The target is a bacterial Thoeris anti-defense 2-like domain-containing protein: MTFEEILPEIKQGKKAIRQGWGGSELYIFEVQQPVEAGEAVTPYFLIRTKETPALSMFQPTVCDILADDWRLVD

The starting binder is an antibody Fv: VH: DVQLVESGGGLVQPGGSRKLSCAASGFTFISYALHWVRQAPEKGLEWVAYIRANKLKSYYADTVKGRFTISRDNPKNTLFLQMTSLRSEDTAMYYCARYGVGFTKSGPVEHVWGAGTTVTVSS VL: DIQLTQSPASLAVSLGQRVTISCRASESLDFDGIRDLQWYQQKPGQPPKLLIYAASKLASGVPARFSGSGSGTDFSLNIHPVEEDDIAMYFCQQLLKFPFTFGGGTKLEIK

Folding the sequences together gives this model.
Amino acid sequence: MTFEEILPEIKQGKKAIRQGWGGSELYIFEVQQPVEAGEAVTPYFLIRTKETPALSMFQPTVCDILADDWRLVD
Amino acid sequence: DVQLVESGGGLVQPGGSRKLSCAASGFTFISYALHWVRQAPEKGLEWVAYIRANKLKSYYADTVKGRFTISRDNPKNTLFLQMTSLRSEDTAMYYCARYGVGFTKSGPVEHVWGAGTTVTVSS
Amino acid sequence: DIQLTQSPASLAVSLGQRVTISCRASESLDFDGIRDLQWYQQKPGQPPKLLIYAASKLASGVPARFSGSGSGTDFSLNIHPVEEDDIAMYFCQQLLKFPFTFGGGTKLEIK
Repeated sequence: MTFEEILPEIKQGKKAIRQGWGGSELYIFEVQQPVEAGEAVTPYFLIRTKETPALSMFQPTVCDILADDWRLVD
Repeated sequence: DVQLVESGGGLVQPGGSRKLSCAASGFTFISYALHWVRQAPEKGLEWVAYIRANKLKSYYADTVKGRFTISRDNPKNTLFLQMTSLRSEDTAMYYCARYGVGFTKSGPVEHVWGAGTTVTVSS
Repeated sequence: DIQLTQSPASLAVSLGQRVTISCRASESLDFDGIRDLQWYQQKPGQPPKLLIYAASKLASGVPARFSGSGSGTDFSLNIHPVEEDDIAMYFCQQLLKFPFTFGGGTKLEIK
């Protein structure tokens, strides 16, 4: 799947990964309705990895946006 | 056909250096993370190093940290392992490998391995 | 580091029999519903070939007589029926935590 094709699935709460991430990366997902100090925050992506800490901000590179190896996680 | 071909092995003295190459073909090289795995004669497999698809991060086994450097040349579709301060225990067949992701809905996974290149560290 | 202990170290069986090879991890390999343990077959002079990924999923082109099972720290590779082509070394590998360690291997022979 391209990023354009998988983005609607991520927005529905599904987890996604690139097929070429055969190592430390597990998946990305959207934090859909984040709140900070009682105020709404715009949605953002996190990536879960096998590292410590396991979660960090995911900011897609141009390579990620143009990739066609996006897959849904089971 | 997805292929990985290692080269650059041979005989080297202890304390010496050697740079291994892995030529990739048949897939979009920049999109894939890559690994080095070694096997000493008559022994088991040992994972050596991993480099992410975008060269942003590399990881090493403790046995090679500080001595080995994994790198990639994406325009040339080539993975490298720069080895320094070589020891007799580094004698092995060195494989490069492309691991697939196994927890997706996209069907069966394949790991691709090269045939390997031998490094012998001997006086 | 996560240590993987394989047993037995070697075995010999008759054609058509069932083989079970064990891989025990020093800590759980379950992570977020993912069990990141692989099984490989390696014949002399060849690179390893993936048989099983994610503990129980069959790799591309691998016969259905191979199967994997287990969770937590205890995993198994099963071969039934054993064929002559199955003479090889078998290794498990975890991809949960760096370094991505392998088991010590199991040699399978036919009587």

The site centers on the target's glycine-rich Q19–E25 loop, flanked by hydrophobic I17 and L26, charged K50 and E51, and the C-terminal R71–D74 stretch. Antibody residues are marked heavy or light, and all others are the target's. Numbering is sequential along each chain.

Every structure and outcome here is computed rather than measured. Each trial builds on the best design so far and is compared with it, and substitutions carry forward only where stated.

## Trial 1: Two aromatic rings

What does heavy Y32→G + light F98→E do? Predicted affinity is lower. Heavy Y32 rests against target G20, and light F98 against S24. The variant cannot be placed reliably, but removing both rings probably uncovers the central loop.

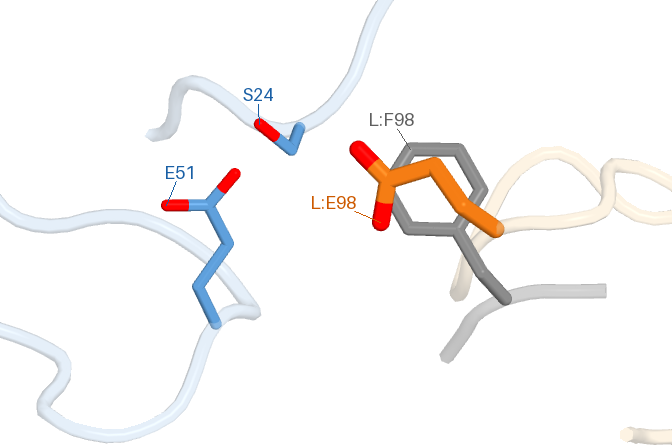
Light F98→E near target S24 and E51, with the old side chain gray, the new one orange and target residues blue. Only one of the repeated predictions is pictured each time, with dashes for its possible hydrogen bonds; a bond that most other predictions lack is treated as absent in the text.

## Trial 2: Polar CDR3 residues

How does heavy F103→H + light L95→D fare? It scores about the same. The original residues hydrogen-bond through their backbones to target D74 and K50, respectively. Such bonds could survive new side chains, though the new geometry is uncertain.

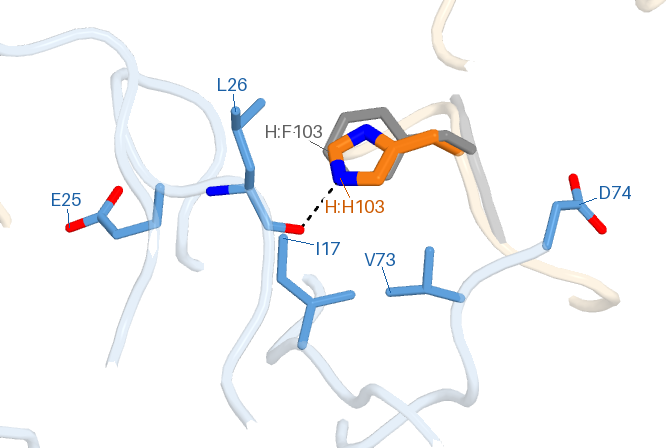
Heavy F103→H beside target I17, L26, V73 and D74.

## Trial 3: Around target L26

What about heavy F103→Y + light F31→V? The modelled interface deteriorates. Both phenylalanines lie against target L26, and light F31 also meets R48. Valine may fall short of them, but there is no dependable structure to check.

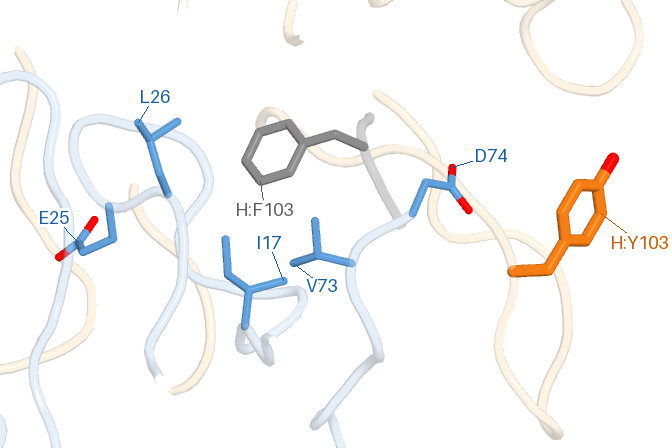
Heavy F103→Y, laid onto the earlier design's pose, near target I17, L26 and V73.

## Trial 4: Smaller side chains

Does heavy Y59→T + light F100→P matter? Predicted affinity is essentially unchanged. Heavy Y59 hydrogen-bonds to target E51, and light F100 covers G23. The new contacts are unresolved, leaving this tolerance unexplained.

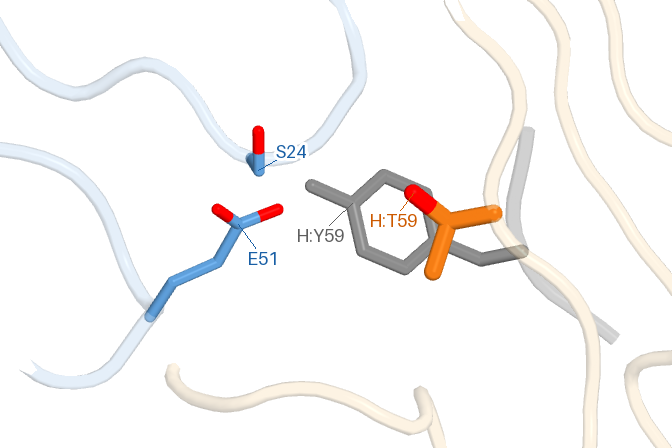
Heavy Y59→T beside target S24 and E51.

## Trial 5: Two heavy loops

What follows from heavy N54→Q + heavy T104→I? Predicted affinity is higher, and both are kept. Heavy N54 has no steady partner, whereas the longer glutamine grazes target R18, T61 and C63. Heavy I104 lies against R71 as threonine does, perhaps better suiting arginine's hydrocarbon stem. Either could be responsible.

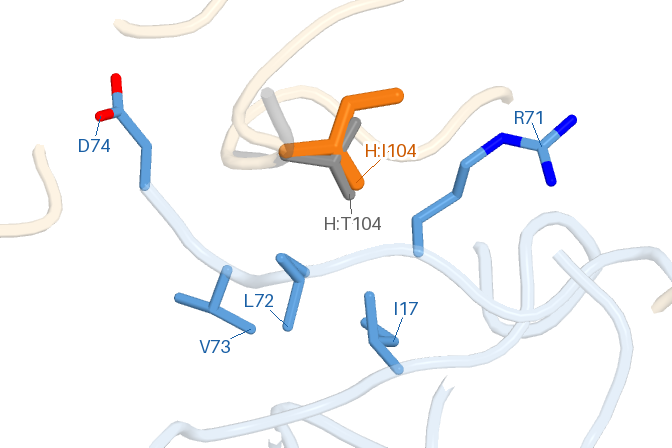
Heavy T104→I near target I17 and R71–D74.

## Trial 6: Aspartate and isoleucine

Where does heavy Y99→D + light L95→I land? Far below the best design so far. Heavy Y99 covers target G22, while the light L95 backbone bonds to K50. The variant's placement is unclear, but burying a charge against glycine would plausibly be costly.

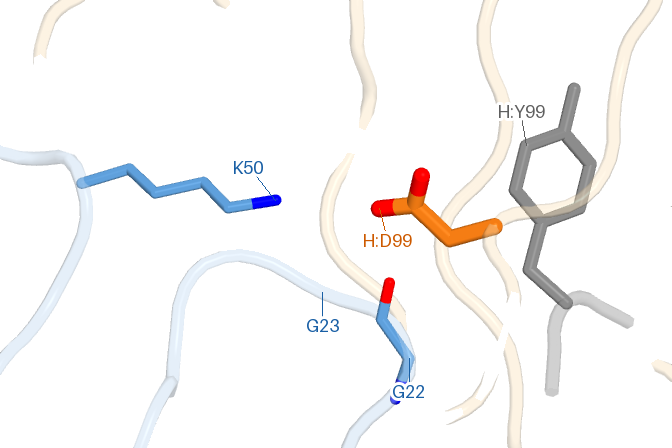
Heavy Y99→D near target G22, G23 and K50.

## Trial 7: Proline and glutamate

And heavy Y50→P + light D32→E? The pair is predicted to destabilize the complex. Heavy Y50 hydrogen-bonds to target S24 and E25, which proline's side chain cannot do. Light D32 engages K15 and Y27, where glutamate may overreach, although its position is uncertain.

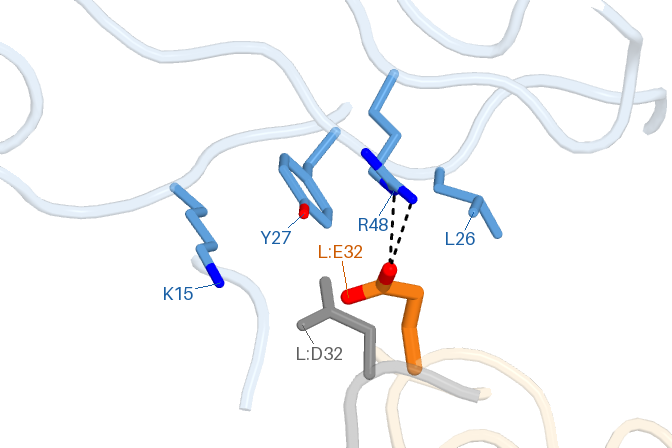
Light D32→E among target K15, Y27 and R48.

## Trial 8: Flexibility and charge

What comes of heavy G100→P + light D32→N? Predicted affinity is lower. Heavy G100 only brushes target G22, but proline could distort its loop, and neutral asparagine gives up the salt bridge to K15. Without a trustworthy pose, both explanations are tentative.

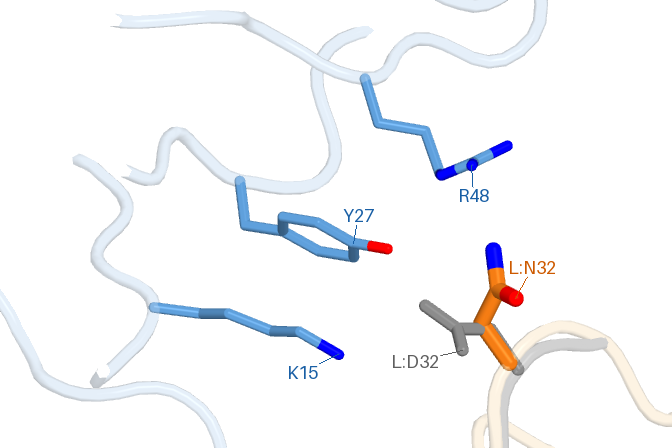
Light D32→N among target K15, Y27 and R48.

## Trial 9: Aspartate and proline

How does heavy Q54→D + heavy V101→P compare? It scores below the best design so far. Heavy Q54 skims the target near C63, while heavy V101 nestles among I17, Q19 and W21. Proline may disturb that fit, though the new arrangement is unknown.

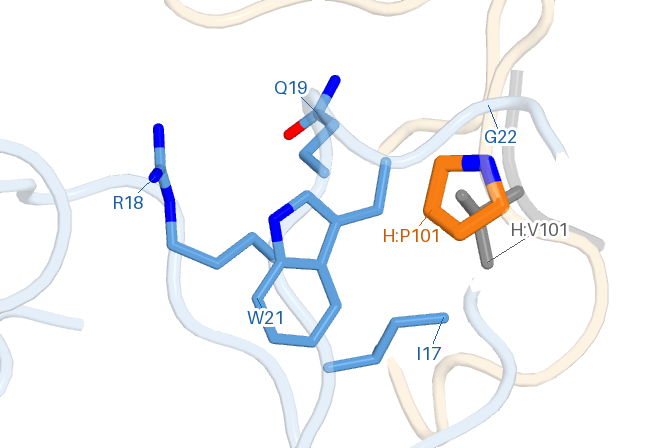
Heavy V101→P beside target I17, Q19 and W21.

## Trial 10: Within CDR-L3

What happens with light L96→N + light F100→W? The modelled interface improves, and both carry forward. Light N96, like leucine, just grazes target K50. The ring at light 100 goes from touching G23 and K50 to touching G23 and S24, so broader coverage of the loop may help.

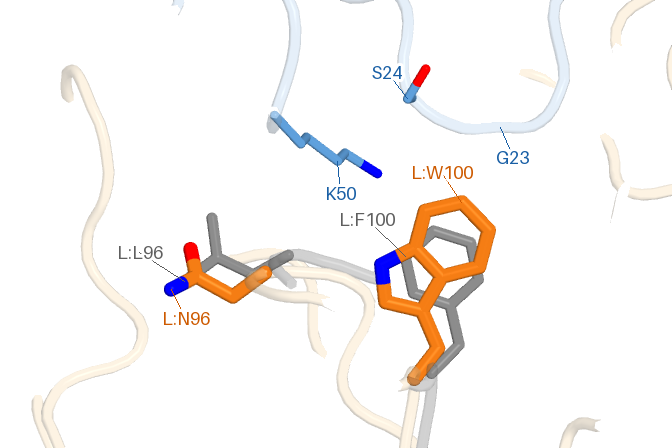
Light L96→N + light F100→W near target G23, S24 and K50.

## Trial 11: A hydroxyl and a shorter branch

Does heavy F103→Y + light L95→V shift anything? Yes, predicted affinity is lower. Both positions retain their backbone bonds, and tyrosine adds packing against target I17, L26 and V73, plus a hydrogen bond to L26's backbone. Light W100 loses touch with S24, but the contacts do not clearly explain the decline.

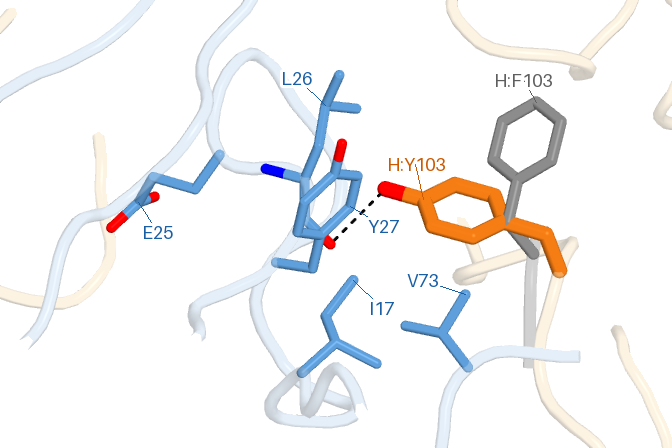
Heavy F103→Y among target I17, L26 and V73.

## Trial 12: Within CDR-H3

What is the effect of heavy Y99→L + heavy V101→A? The modelled interface deteriorates sharply. Leucine scarcely reaches target G22, which tyrosine covers. Alanine gains a backbone bond to W21 but loses valine's packing with I17, Q19 and W21. Heavy H35 also loses its bond to G22, suggesting that bulk here seats the loop.

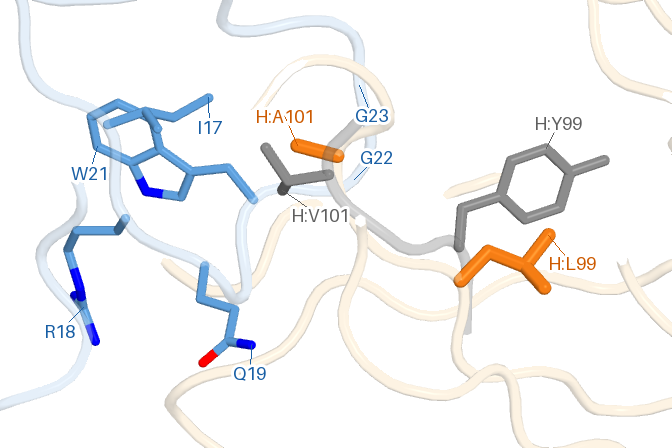
Heavy Y99→L + heavy V101→A near target I17, Q19, W21 and G22.

## Trial 13: Two tyrosines

How about heavy Y50→H + heavy Y59→F? This is predicted to stabilize the complex, and both stay. Histidine preserves the hydrogen bonds to target S24 but not E25. Phenylalanine gives up the hydrogen bond to E51 and lies against both E51 and S24. Neither hydroxyl appears essential.

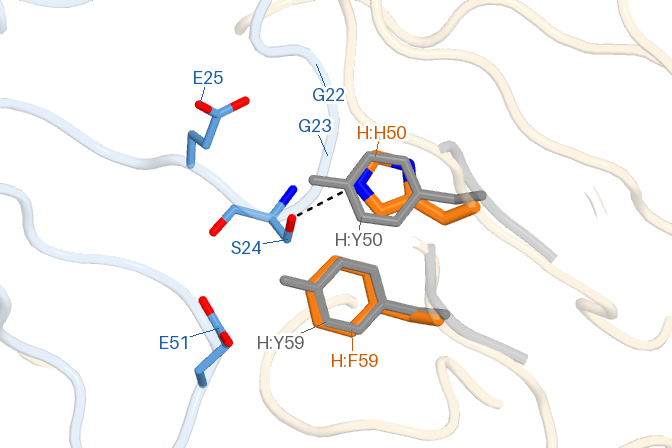
Heavy Y50→H + heavy Y59→F near target G23, S24, E25 and E51.

## Trial 14: Tyrosine and phenylalanine

Where does heavy H50→Y + light D36→F leave things? Predicted affinity is lower. The restored tyrosine still bonds to target S24, while light F36 trades a salt bridge with K50 for packing against L26 and K50. Nearby packing losses, including heavy F59 against S24, may contribute.

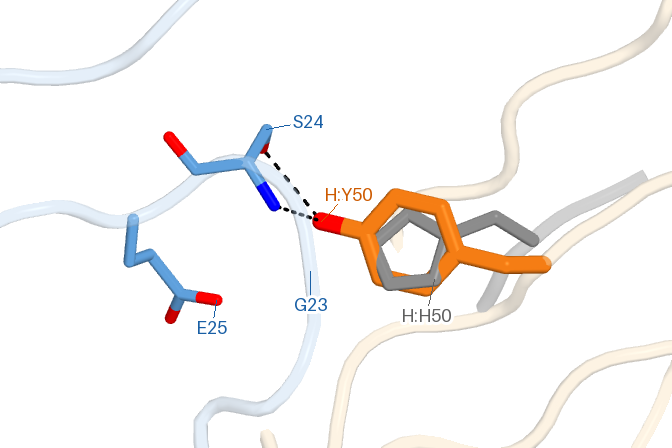
Heavy H50→Y beside target G23, S24 and E25.

## Trial 15: Relocating an acid

What does heavy Q54→D + light D36→F bring? Much lower predicted affinity. Light F36 makes the same trade as before. Heavy Q54 now rests on target C63, and aspartate there puts a negative charge near D64. Repulsion is a likely cause, and heavy H50 and heavy R52 also lose their bonds to S24.

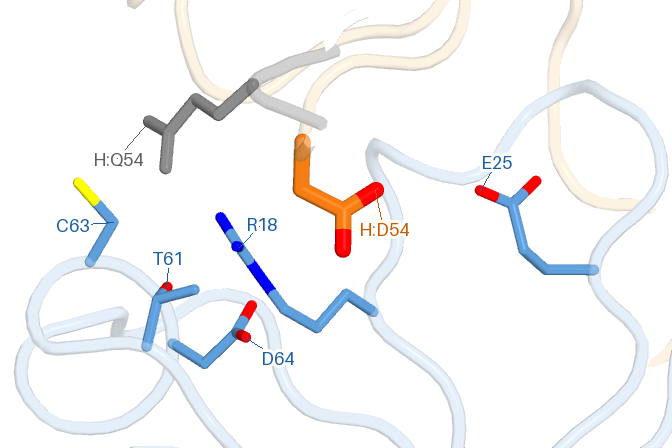
Heavy Q54→D near target T61, C63 and D64.

## Trial 16: Relocating a ring

Does heavy F103→N + light I34→F make a difference? The modelled interface is about as good as before. Asparagine keeps the backbone bond to target D74 and adds a hydrogen bond to L26's backbone, perhaps compensating for the ring. Neither residue at light 34 steadily touches the target.

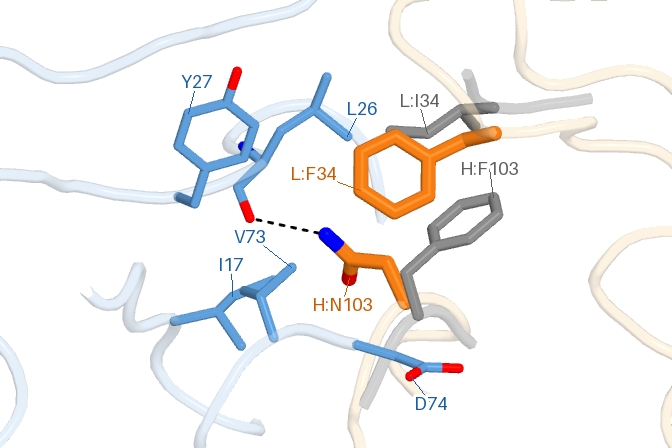
Heavy F103→N + light I34→F with target I17, L26, Y27 and D74.

## Trial 17: Two charged residues

What results from heavy K55→S + light D36→F? It scores above the best design so far, and both are kept. The salt bridges to target D64 and K50 disappear. Heavy S55 has no steady contact, but neighboring heavy Q54 gains hydrogen bonds to T61 and D64, while light F36 lies against L26 and K50. Removing lysine may free the glutamine to settle, though neither substitution is tested alone.

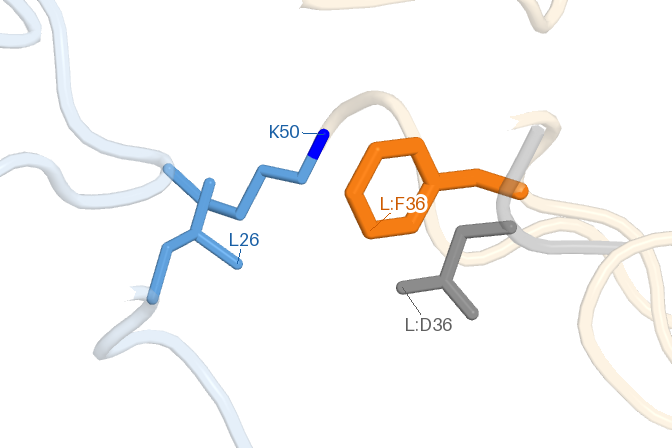
Light D36→F beside target L26 and K50.

## What this target wants

The best design overall comes from trial 17: VH: DVQLVESGGGLVQPGGSRKLSCAASGFTFISYALHWVRQAPEKGLEWVAHIRAQSLKSFYADTVKGRFTISRDNPKNTLFLQMTSLRSEDTAMYYCARYGVGFIKSGPVEHVWGAGTTVTVSS VL: DIQLTQSPASLAVSLGQRVTISCRASESLDFDGIRFLQWYQQKPGQPPKLLIYAASKLASGVPARFSGSGSGTDFSLNIHPVEEDDIAMYFCQQLNKFPWTFGGGTKLEIK

It carries heavy Y50→H + N54→Q + K55→S + Y59→F + T104→I and light D36→F + L96→N + F100→W. Its predicted affinity is far higher than the starting design's, with moderate confidence in the modelled interface.

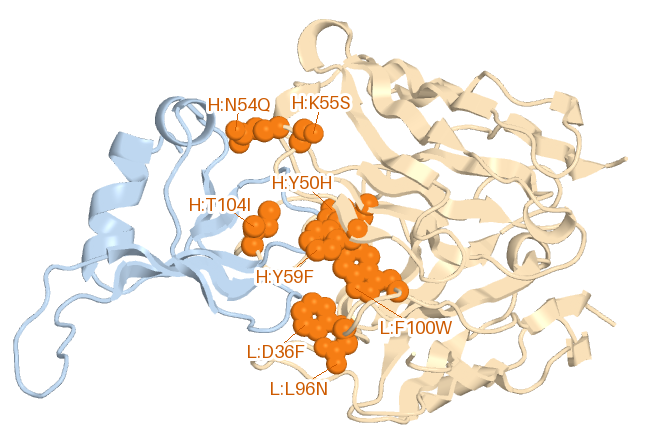
The final complex, with the target pale blue, the binder pale orange and side chains that differ from the start as orange spheres.

The predictions favor bulk around the target's central loop, whose glycines leave the backbone exposed: heavy Y99 over G22, heavy V101 against I17, Q19 and W21, and light W100 over G23 and S24. Polar partners surround this core, with heavy H50 bonding to S24 and neutral heavy Q54 to T61 and D64.

The best model also matches charges, pairing heavy R52 with E25 and E51, heavy K57 with E51, light D32 with R48, and light K57 with D74. Light F31 and light F36 cover L26, although the latter accompanies a gain only alongside heavy S55. At the target's C-terminus, hydrophobic heavy I104 meets R71, while heavy F103 and heavy K105 supply backbone bonds, which may explain why heavy 103 tolerates histidine or asparagine.

Because substitutions come in pairs, individual blame is tentative. Still, the predictions favor avoiding aspartate at heavy 54, smaller side chains at heavy 99 and 101, tyrosine at heavy 103, replacements for light D32, and proline at heavy 50, 100 or 101.